The target is a VCBS domain-containing protein from Chromobacterium, possibly just one domain of it: AKDGTAHDITVVVNGVNDAATFSGNDAGAVTEDLNVSAANTLDYSGKLNVADADQGQASFDTTRVDNKTNNLGSITIDADGNWHYSVDNAKVQYLGQGDTRTEVFTVYAKDGTAHDITVVVNGVND

The starting design is a 66-residue minibinder: DKFSREEKIFIIKEMIRFLVRFQLFLQILYDKYKDDDPDFEEAYQNAMQRSVKMQIFLLRLLKKLQ

Modelled complex:
């Protein structure tokens, strides 16, 4: 609706552009045999930010992570966008020097808008 | 085209190797300095993700050439 005042501007109907937007860290790397945890995992932590969700809250759906690739590792994300990738170092021992495995996960804002997090797993020689 | 297909592949592979070694270096620096400077975590994450995104781009380019 339009009026001689600012009223209509809002309204915008056009609010189809209110989907969540993302910024921050959405990519990381781990390296075989480097910084291996006591549980024998390779780990990377990052933080993804989300804004302008349609439901009026900018947060992540912590219950929904999809594997976009055939991933050996896994990822968790909290409502604030802190995410953690982990993979068993034993599963990636097949990688040699110069080999890289790309693992892609899809995470979701509460409004259902998707964003991918990508972790590369780098192999080593020796 | 100034470079043959084979030369392009070689160059891209060398760039990927450089990026992987840079990520290793970043991980070593992070482990050494993460407790000394609270601003280092953000710088580390930014440098790491930019390096990873370039690596992914180069991997896609390599796949198209092979």
């Amino acid at each position: 609706a339009k009026d001689g005042t600012a009223h209509d501007i809002t309204v915008v109907v056009n609010g189809v552009n209110d989907a969540a937007t993302f910024s921050g860290n959405d990519a990381g790397a781990v390296t075989e045999d480097l910084n291996v945890s006591a549980a024998n995992t390779l780990d990377y932590s990052g933080k993804l930010n989300v804004a302008d969700a349609d439901q009026g809250q900018a947060s992540f759906d912590t219950t929904r992570v999809d594997n976009k690739t055939n991933n050996l590792g896994s990822i968790t994300i909290d409502a604030d966008g802190n995410w953690h990738y982990s993979v068993d170092n034993a599963k990636v021992q097949y990688l040699g020097q110069g080999d890289t495995r790309t693992e892609v996960f899809t995470v979701y804002a509460k409004d259902g808008t998707a964003h991918d997090i990508t972790v590369v797993v780098n192999g080593v020689n020796d | 085209d100034k470079f043959s297909r084979e030369e392009k592949i070689f160059i891209i592979k060398e760039m990927i190797r450089f990026l992987v070694r840079f990520q290793l270096f970043l991980q070593i620096l992070y482990d050494k300095y993460k407790d000394d400077d609270p601003d280092f975590e953000e710088a580390y994450q930014n440098a790491m993700q930019r390096s990873v995104k370039m690596q992914i781009f180069l991997l896609r380019l390599l796949k198209k050439l092979q």

The site consists of strands and adjoining loops. The binder's helix 1 lies against target Thr31, Leu34 and Asn122, while helix 2 covers target Gly24 to Ala29, Tyr44, Thr100, Thr118 and Val120. However plausible they look, all structures and binding effects here are computed, not measured. Each variant is made from and compared with the incumbent, the best design so far. Mutations always refer to the binder.

## Variant 1

Binder Gln27 hydrogen-bonds to target Thr31 and touches Leu34, while binder Met48 rests on target Tyr44. What do Q27Y and M48Q do?

Prediction: The variant is expected to be a weaker binder. Its placement is uncertain, so neither mutation can be singled out.

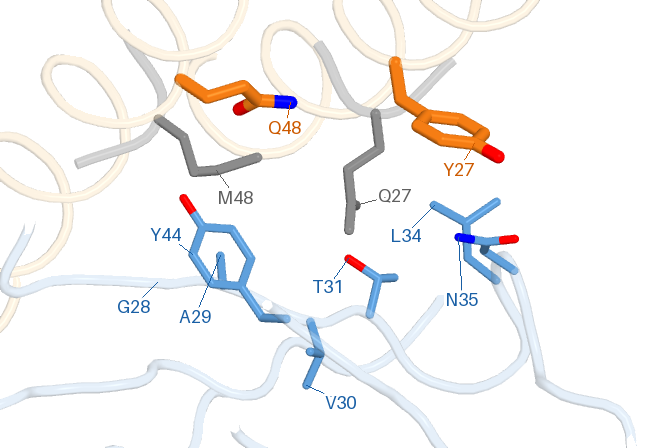
Q27Y and M48Q near target Thr31, Leu34 and Tyr44, with old side chains gray, new ones orange and target residues blue. These views use one predicted model apiece and draw its polar contacts as dashes; the text counts only contacts that most of the models share.

## Variant 2

Binder Val20 touches target Asn122, and binder Gln23 hydrogen-bonds to it. How do V20Q and Q23W fare?

Prediction: A weaker binder is expected. Binder Gln20 takes over the bond and Trp23 meets target Ala29, but the binder's Leu24 and Gln27 lose target Thr31. The bulky ring may displace helix 1.

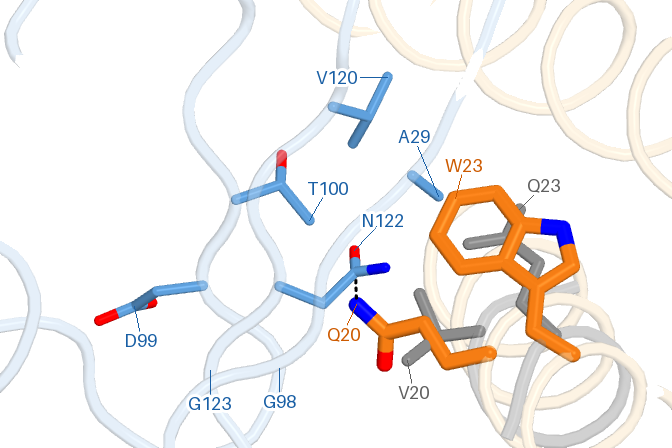
V20Q and Q23W beside target Ala29 and Asn122.

## Variant 3

Binder Arg17 makes no lasting contact, while Val52 covers target Ala27, Gly28, Ala29 and Val120. What follows from R17K and V52A?

Prediction: Binding is expected to stay about the same. Binder Lys17 remains free and Ala52 reaches only target Gly28. The contacts do not explain why the lost packing costs so little.

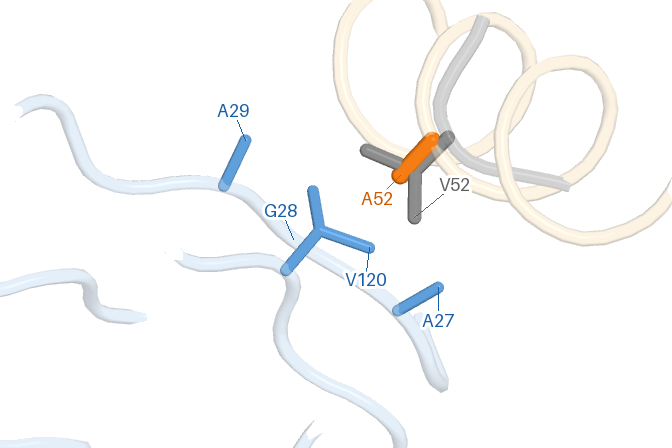
V52A over target Ala27, Gly28, Ala29 and Val120.

## Variant 4

Next to binder Val52 and its patch, Lys53 forms a salt bridge with target Asp26 and touches Ala27. What about V52W with K53Y?

Prediction: This is expected to be a much weaker binder, with no reliable docking arrangement. Two large rings may crowd the strand, and the charge pair is no longer possible.

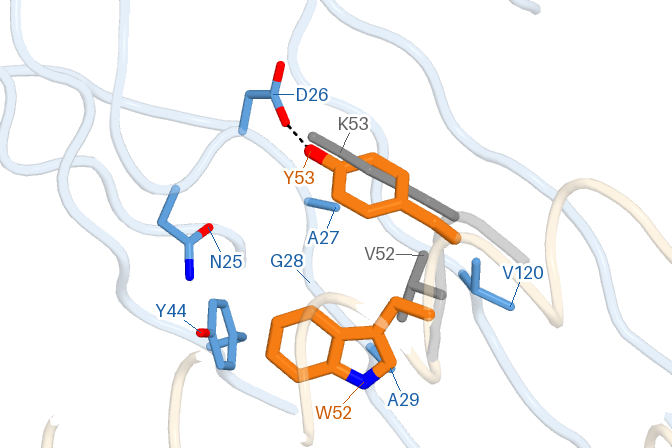
V52W and K53Y near target Asp26, Ala27 and Val120.

## Variant 5

Binder Gln23 and Gln55 both hydrogen-bond to target Asn122, and Gln55 also to Thr100. What happens with Q23R and Q55A?

Prediction: The pair is expected to make a weaker binder. Its position is unresolved, though replacing both partners of target Asn122 may contribute.

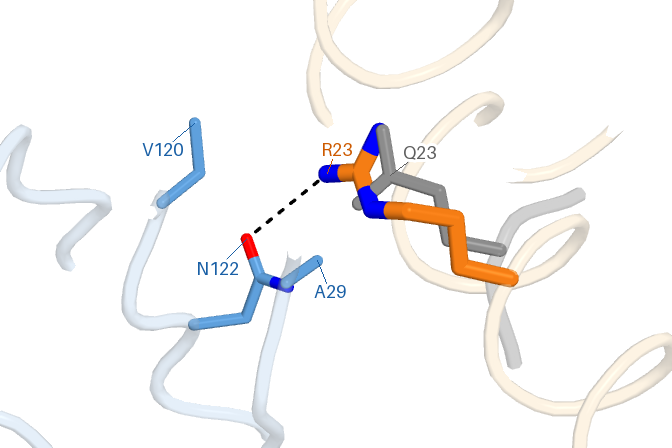
Q23R near target Ala29, Val120 and Asn122.

## Variant 6

Binder Leu24 lies against target Thr31 and Leu34, and binder Asp31 grazes target Asn35. What do L24Q and D31N bring?

Prediction: The variant is expected to be a much stronger binder and becomes the incumbent. Binder Gln24 keeps both contacts, Asn31 settles against target Asn35, and the backbone of binder Gln27 bonds to that same residue. Removing a negative charge may ease the approach to this acidic target, though neither mutation is tested alone.

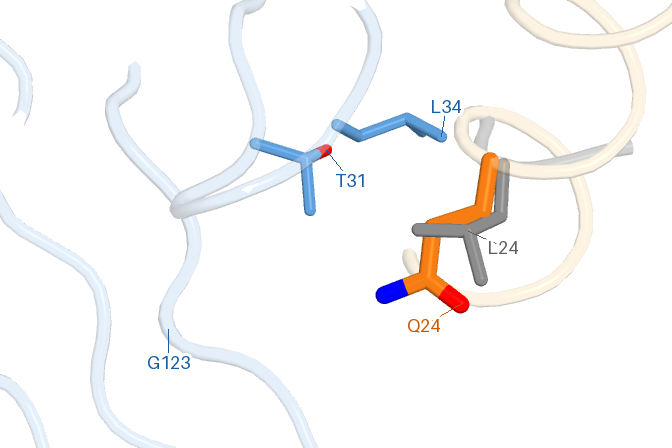
L24Q beside target Thr31 and Leu34.

## Variant 7

Binder Gln24 touches target Thr31 and Leu34, while binder Gln55 bonds to target Thr100 and Asn122. How do Q24Y and Q55H compare?

Prediction: A stronger binder is expected, and both mutations carry forward. Binder Tyr24 retains both neighbors, His55 rests on target Thr100 without the old bonds, and binder Gln23 gains target Ala29. The rings may offer broader packing surfaces.

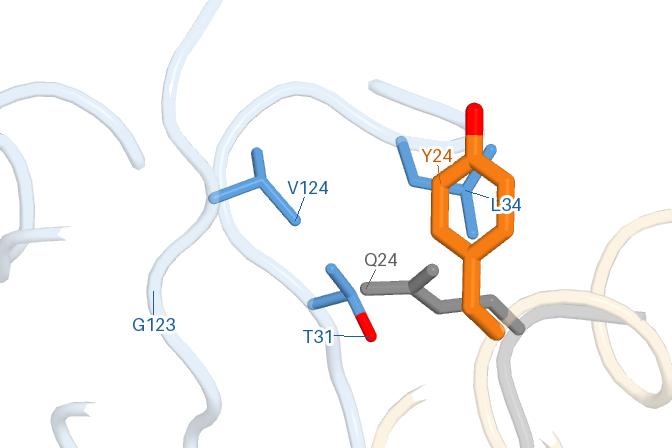
Q24Y beside target Thr31 and Leu34.

## Variant 8

Binder Tyr24 contacts target Thr31 and Leu34. Binder Gln27 touches target Val30 and Leu34 and bonds to Thr31 and Asn35. What do Y24F and Q27H change?

Prediction: The result is expected to be a much weaker binder. Both new rings touch only target Leu34, while binder Asn31 loses its contact and Gln45 its hydrogen bonds. The loss of anchoring along helix 1 may shift both helices.

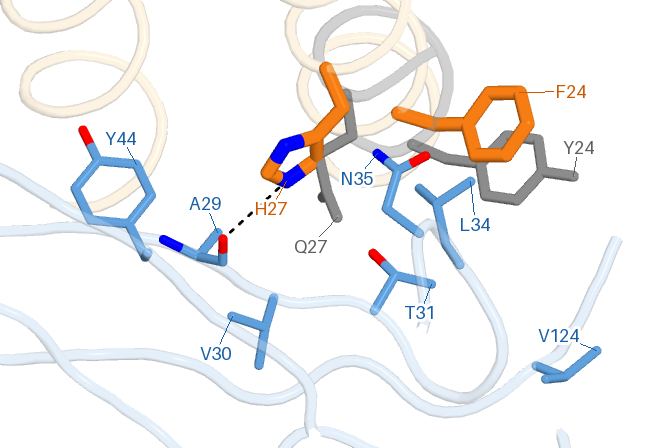
Q27H and Y24F near target Thr31, Leu34 and Asn35.

## Variant 9

Binder Gln27 bonds to target Thr31 and Asn35. Binder Gln49 bonds to the backbone of target Gly24 and Asp26 and touches Asn25. What comes of Q27I and Q49S?

Prediction: Little change in binding is expected, and the incumbent stays. Binder Ile27 lies on target Val30 and Leu34, and binder Ser49 on target Asn25 and Ala27. Packing may offset the missing hydrogen bonds.

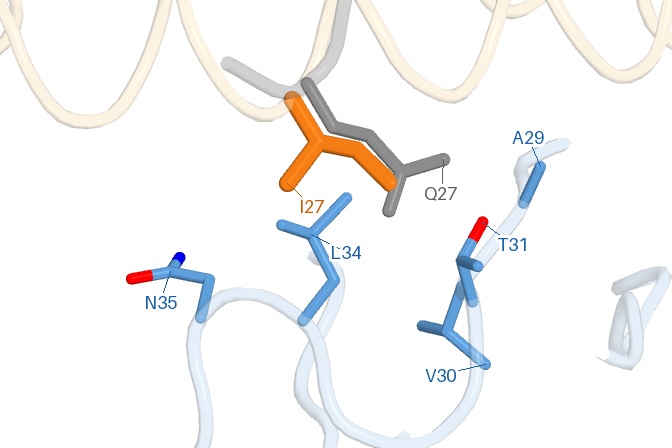
Q27I near target Val30, Thr31 and Leu34.

## Variant 10

Binder Asn31 touches target Asn35, and binder Val52 covers target Ala27 to Ala29 and Val120. How do N31H and V52Y perform?

Prediction: A much weaker binder is expected, and its placement is doubtful. As with tryptophan, a ring at binder position 52 may be too large.

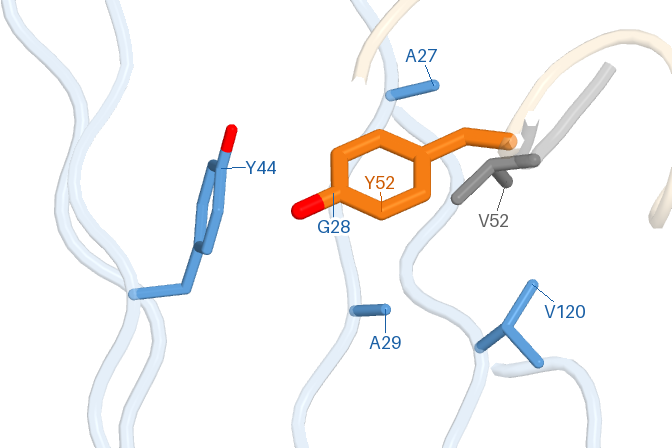
V52Y over target Ala27, Gly28, Ala29 and Val120.

## Variant 11

Binder Gln45 bonds to target Asn25 and Ser45, and binder Lys53 pairs with target Asp26. What is the effect of Q45I and K53P?

Prediction: The variant is expected to be a weaker binder. Binder Ile45 merely touches target Asn25, Pro53 loses the salt bridge, and Val52 leaves target Ala29. Proline, lacking a backbone NH, may also distort helix 2.

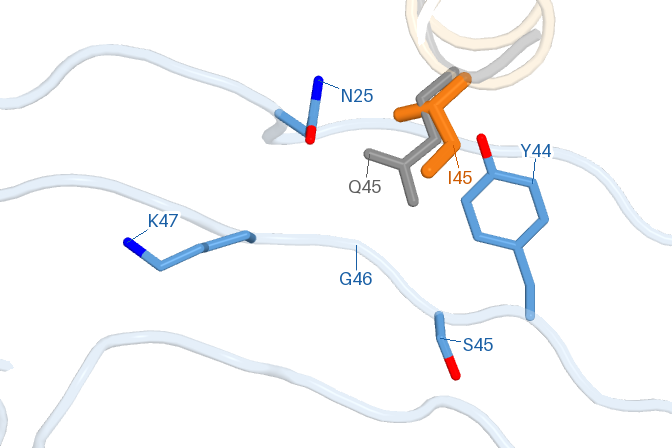
Q45I near target Asn25, Tyr44 and Ser45.

## Variant 12

Binder Met48 covers target Gly28, Ala29 and Tyr44, while binder Gln49 bonds to the backbone of target Gly24 and Asp26. What do M48R and Q49N do?

Prediction: Together they are expected to give a much weaker binder. Both new residues contact only target Tyr44, and binder Gln27 loses target Val30 and a bond to Thr31. Arginine's charge may suit this largely nonpolar patch poorly.

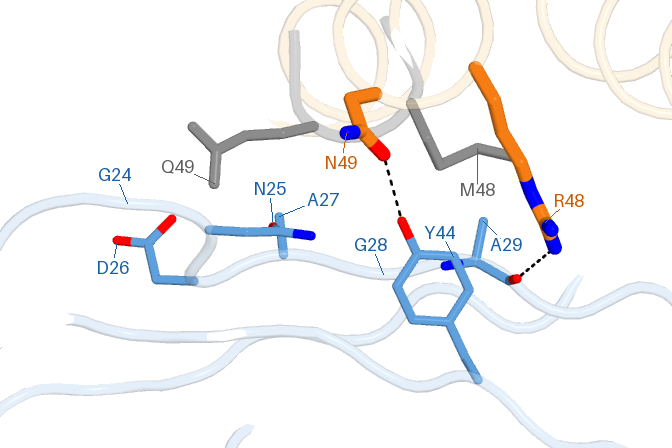
M48R and Q49N near target Asp26, Ala29 and Tyr44.

## Variant 13

Binder Asn31 meets target Asn35, and binder Gln49 holds the target loop from Gly24 to Asp26. What about N31Y and Q49Y?

Prediction: Binding is expected to be similar, so neither is kept. Binder Tyr31 still meets target Asn35, while binder Tyr49 spans target Asn25 to Ala27 and bonds to Asp26. Packing lost elsewhere may cancel any gain.

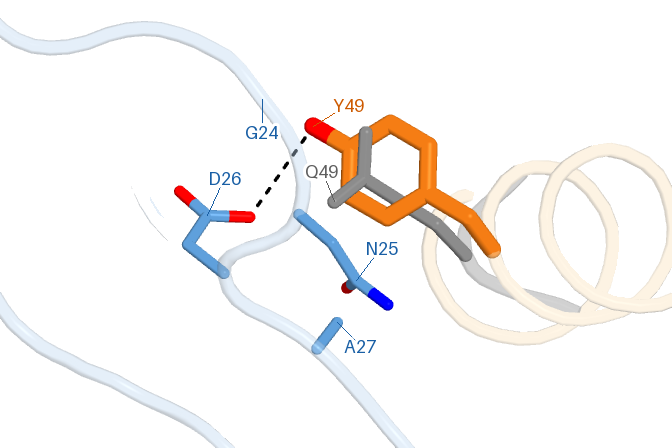
Q49Y beside target Asn25, Asp26 and Ala27.

## Variant 14

Binder Val20 touches target Asn122, and binder Val52 sits on target Ala27 to Ala29 and Val120. Where do V20I and V52I lead?

Prediction: This variant is expected to be a stronger binder and becomes the incumbent. Binder Ile20 also reaches target Gly98, and binder Ile52 keeps its whole patch. Binder Gln45 and Gln49 gain bonds to target Tyr44 and Ala27 respectively, although binder Gln27 loses one to target Thr31. An extra carbon at each position may fill space without crowding.

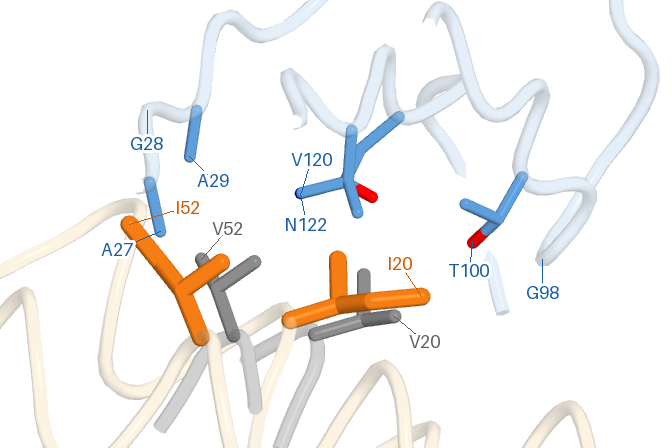
V52I and V20I near target Ala27, Gly98, Val120 and Asn122.

## Variant 15

Binder Gln27 now bonds to the backbone of target Ala29 and, through its own backbone, to target Asn35. Binder Glu41 has no regular partner. What follows from Q27L and E41V?

Prediction: A much weaker binder is expected. Binder Leu27 touches target Leu34 but makes neither bond, and binder Val41 remains unpartnered. Binder Ile28 and Asn31 lose their contacts, suggesting that helix 1 loosens.

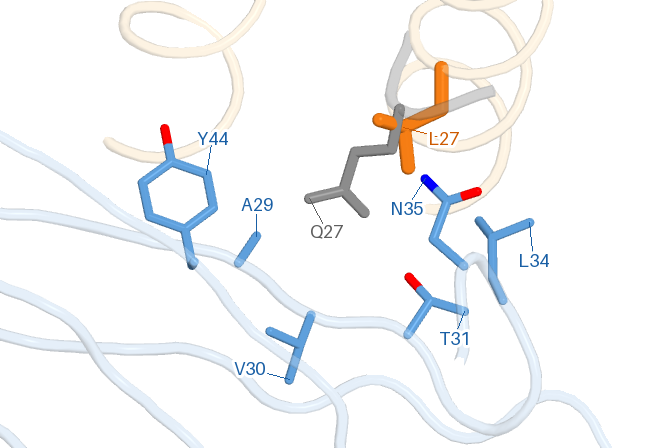
Q27L near target Ala29, Leu34 and Asn35.

## Variant 16

Binder Gln27 bonds to target Ala29 and Asn35, and binder Ile56 rests on target Thr118 and Val120. How does Q27L fare with I56L?

Prediction: This pairing is expected to be a weaker binder. Binder Leu27 touches target Val30 and Leu34 and keeps the Asn35 bond, while binder Leu56 retains both neighbors. Losing the bond to target Ala29 may matter, as may bonds lost by binder Gln45 and Gln49.

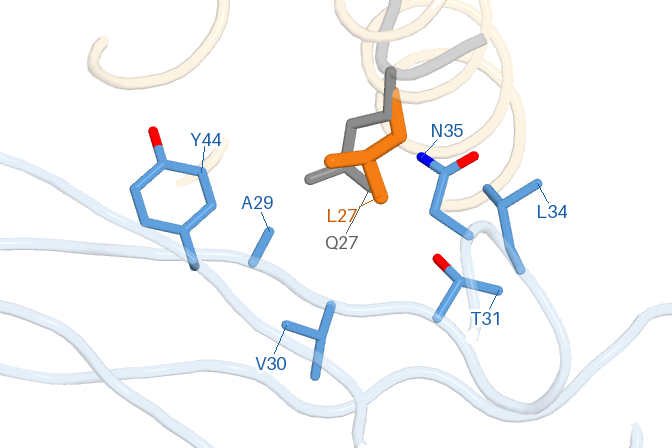
Q27L near target Ala29, Val30, Leu34 and Asn35.

## Variant 17

Binder Arg17 has no stable contact, and Ile20 touches target Gly98 and Asn122. What do R17K and I20F do?

Prediction: The variant is expected to be a much weaker binder. Binder Lys17 stays free, while Phe20 trades target Gly98 for Thr31. Binder Ile52 loses target Val120, and binder His55 loses target Thr100. Since R17K appeared earlier in a neutral variant, the ring is the likelier cause.

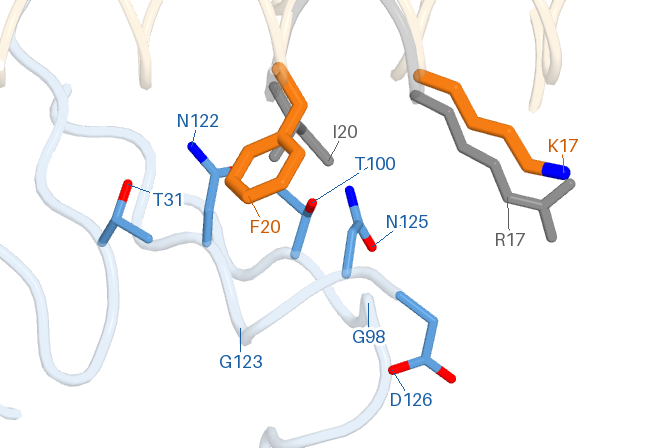
I20F and R17K near target Thr31, Gly98 and Asn122.

## Variant 18

Binder Tyr24 lies on target Leu34, and the binder's Tyr44 just brushes the target's Tyr44. What happens with Y24W and Y44R?

Prediction: These are expected to yield a much weaker binder. Binder Trp24 keeps target Leu34, but binder Arg44 finds no lasting partner, and Ile28 and Asn31 lose theirs. The larger ring may push helix 1 away from the loop.

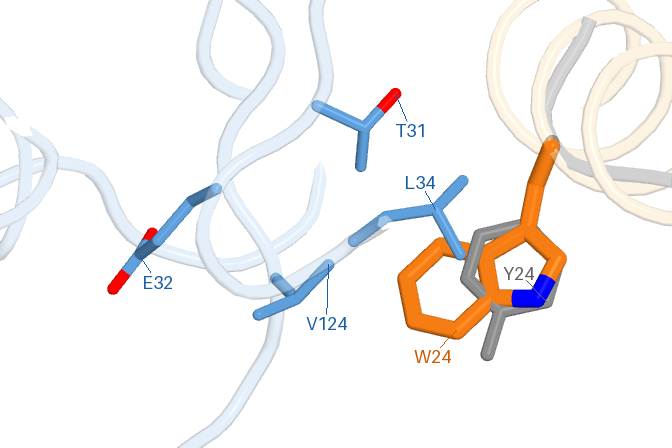
Y24W near target Thr31 and Leu34.

## Variant 19

Binder Gln23 bonds to target Asn122, and binder Met48 lightly touches target Ala29 and Tyr44. How do Q23K and M48E compare?

Prediction: A much weaker binder is expected. Binder Lys23 leaves target Asn122 for Ala29, and binder Glu48 bonds to target Tyr44. The binder's Gln27 loses a bond, and Ile28 and Asn31 lose their packing. Partly burying two charges may be costly.

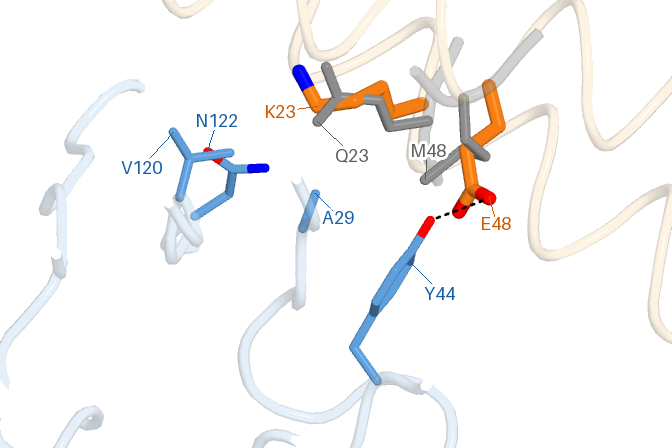
Q23K and M48E near target Ala29, Tyr44 and Asn122.

## The best design

Variant 14 is the best overall: DKFSREEKIFIIKEMIRFLIRFQYFLQILYNKYKDDDPDFEEAYQNAMQRSIKMHIFLLRLLKKLQ

It carries V20I, L24Y, D31N, V52I and Q55H. It is expected to be a much stronger binder than the starting design, and its interface is modelled with confidence.

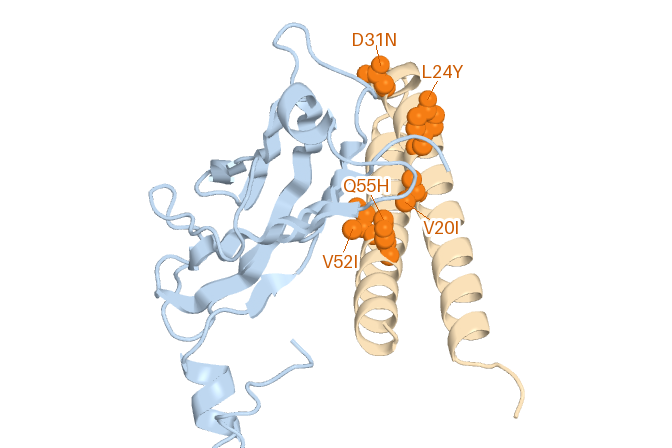
The final complex, with the target pale blue, the binder pale orange and side chains that differ from the start as orange spheres.

## What the target wants

On binder helix 1, the predictions favor Ile20 against target Gly98 and Asn122, with binder Gln23 bonding to that asparagine. The binder's Tyr24 and Ile28 cover target Leu34, and its neutral Asn31 meets target Asn35. Binder Gln27 bonds to target Ala29 and Asn35, although isoleucine is tolerated there in one variant.

On helix 2, they favor medium-sized aliphatic side chains over the strands: binder Ile52 on target Ala27 to Ala29 and Val120, and binder Ile56 on target Thr118 and Val120. Binder His55 and Leu59 cover target Thr100. Binder Gln45 and Gln49 supply hydrogen bonds around target Asp26, Ala27, Tyr44 and Ser45, though position 49 also accepts serine or tyrosine. Binder Lys53 provides the positive charge for target Asp26.

The predictions disfavor large rings at binder positions 20, 23 and 52, charges at 23 and 48, leucine or rings at 27, phenylalanine or tryptophan at 24, and proline at 53. Because every variant pairs two mutations, each single-position preference remains an inference.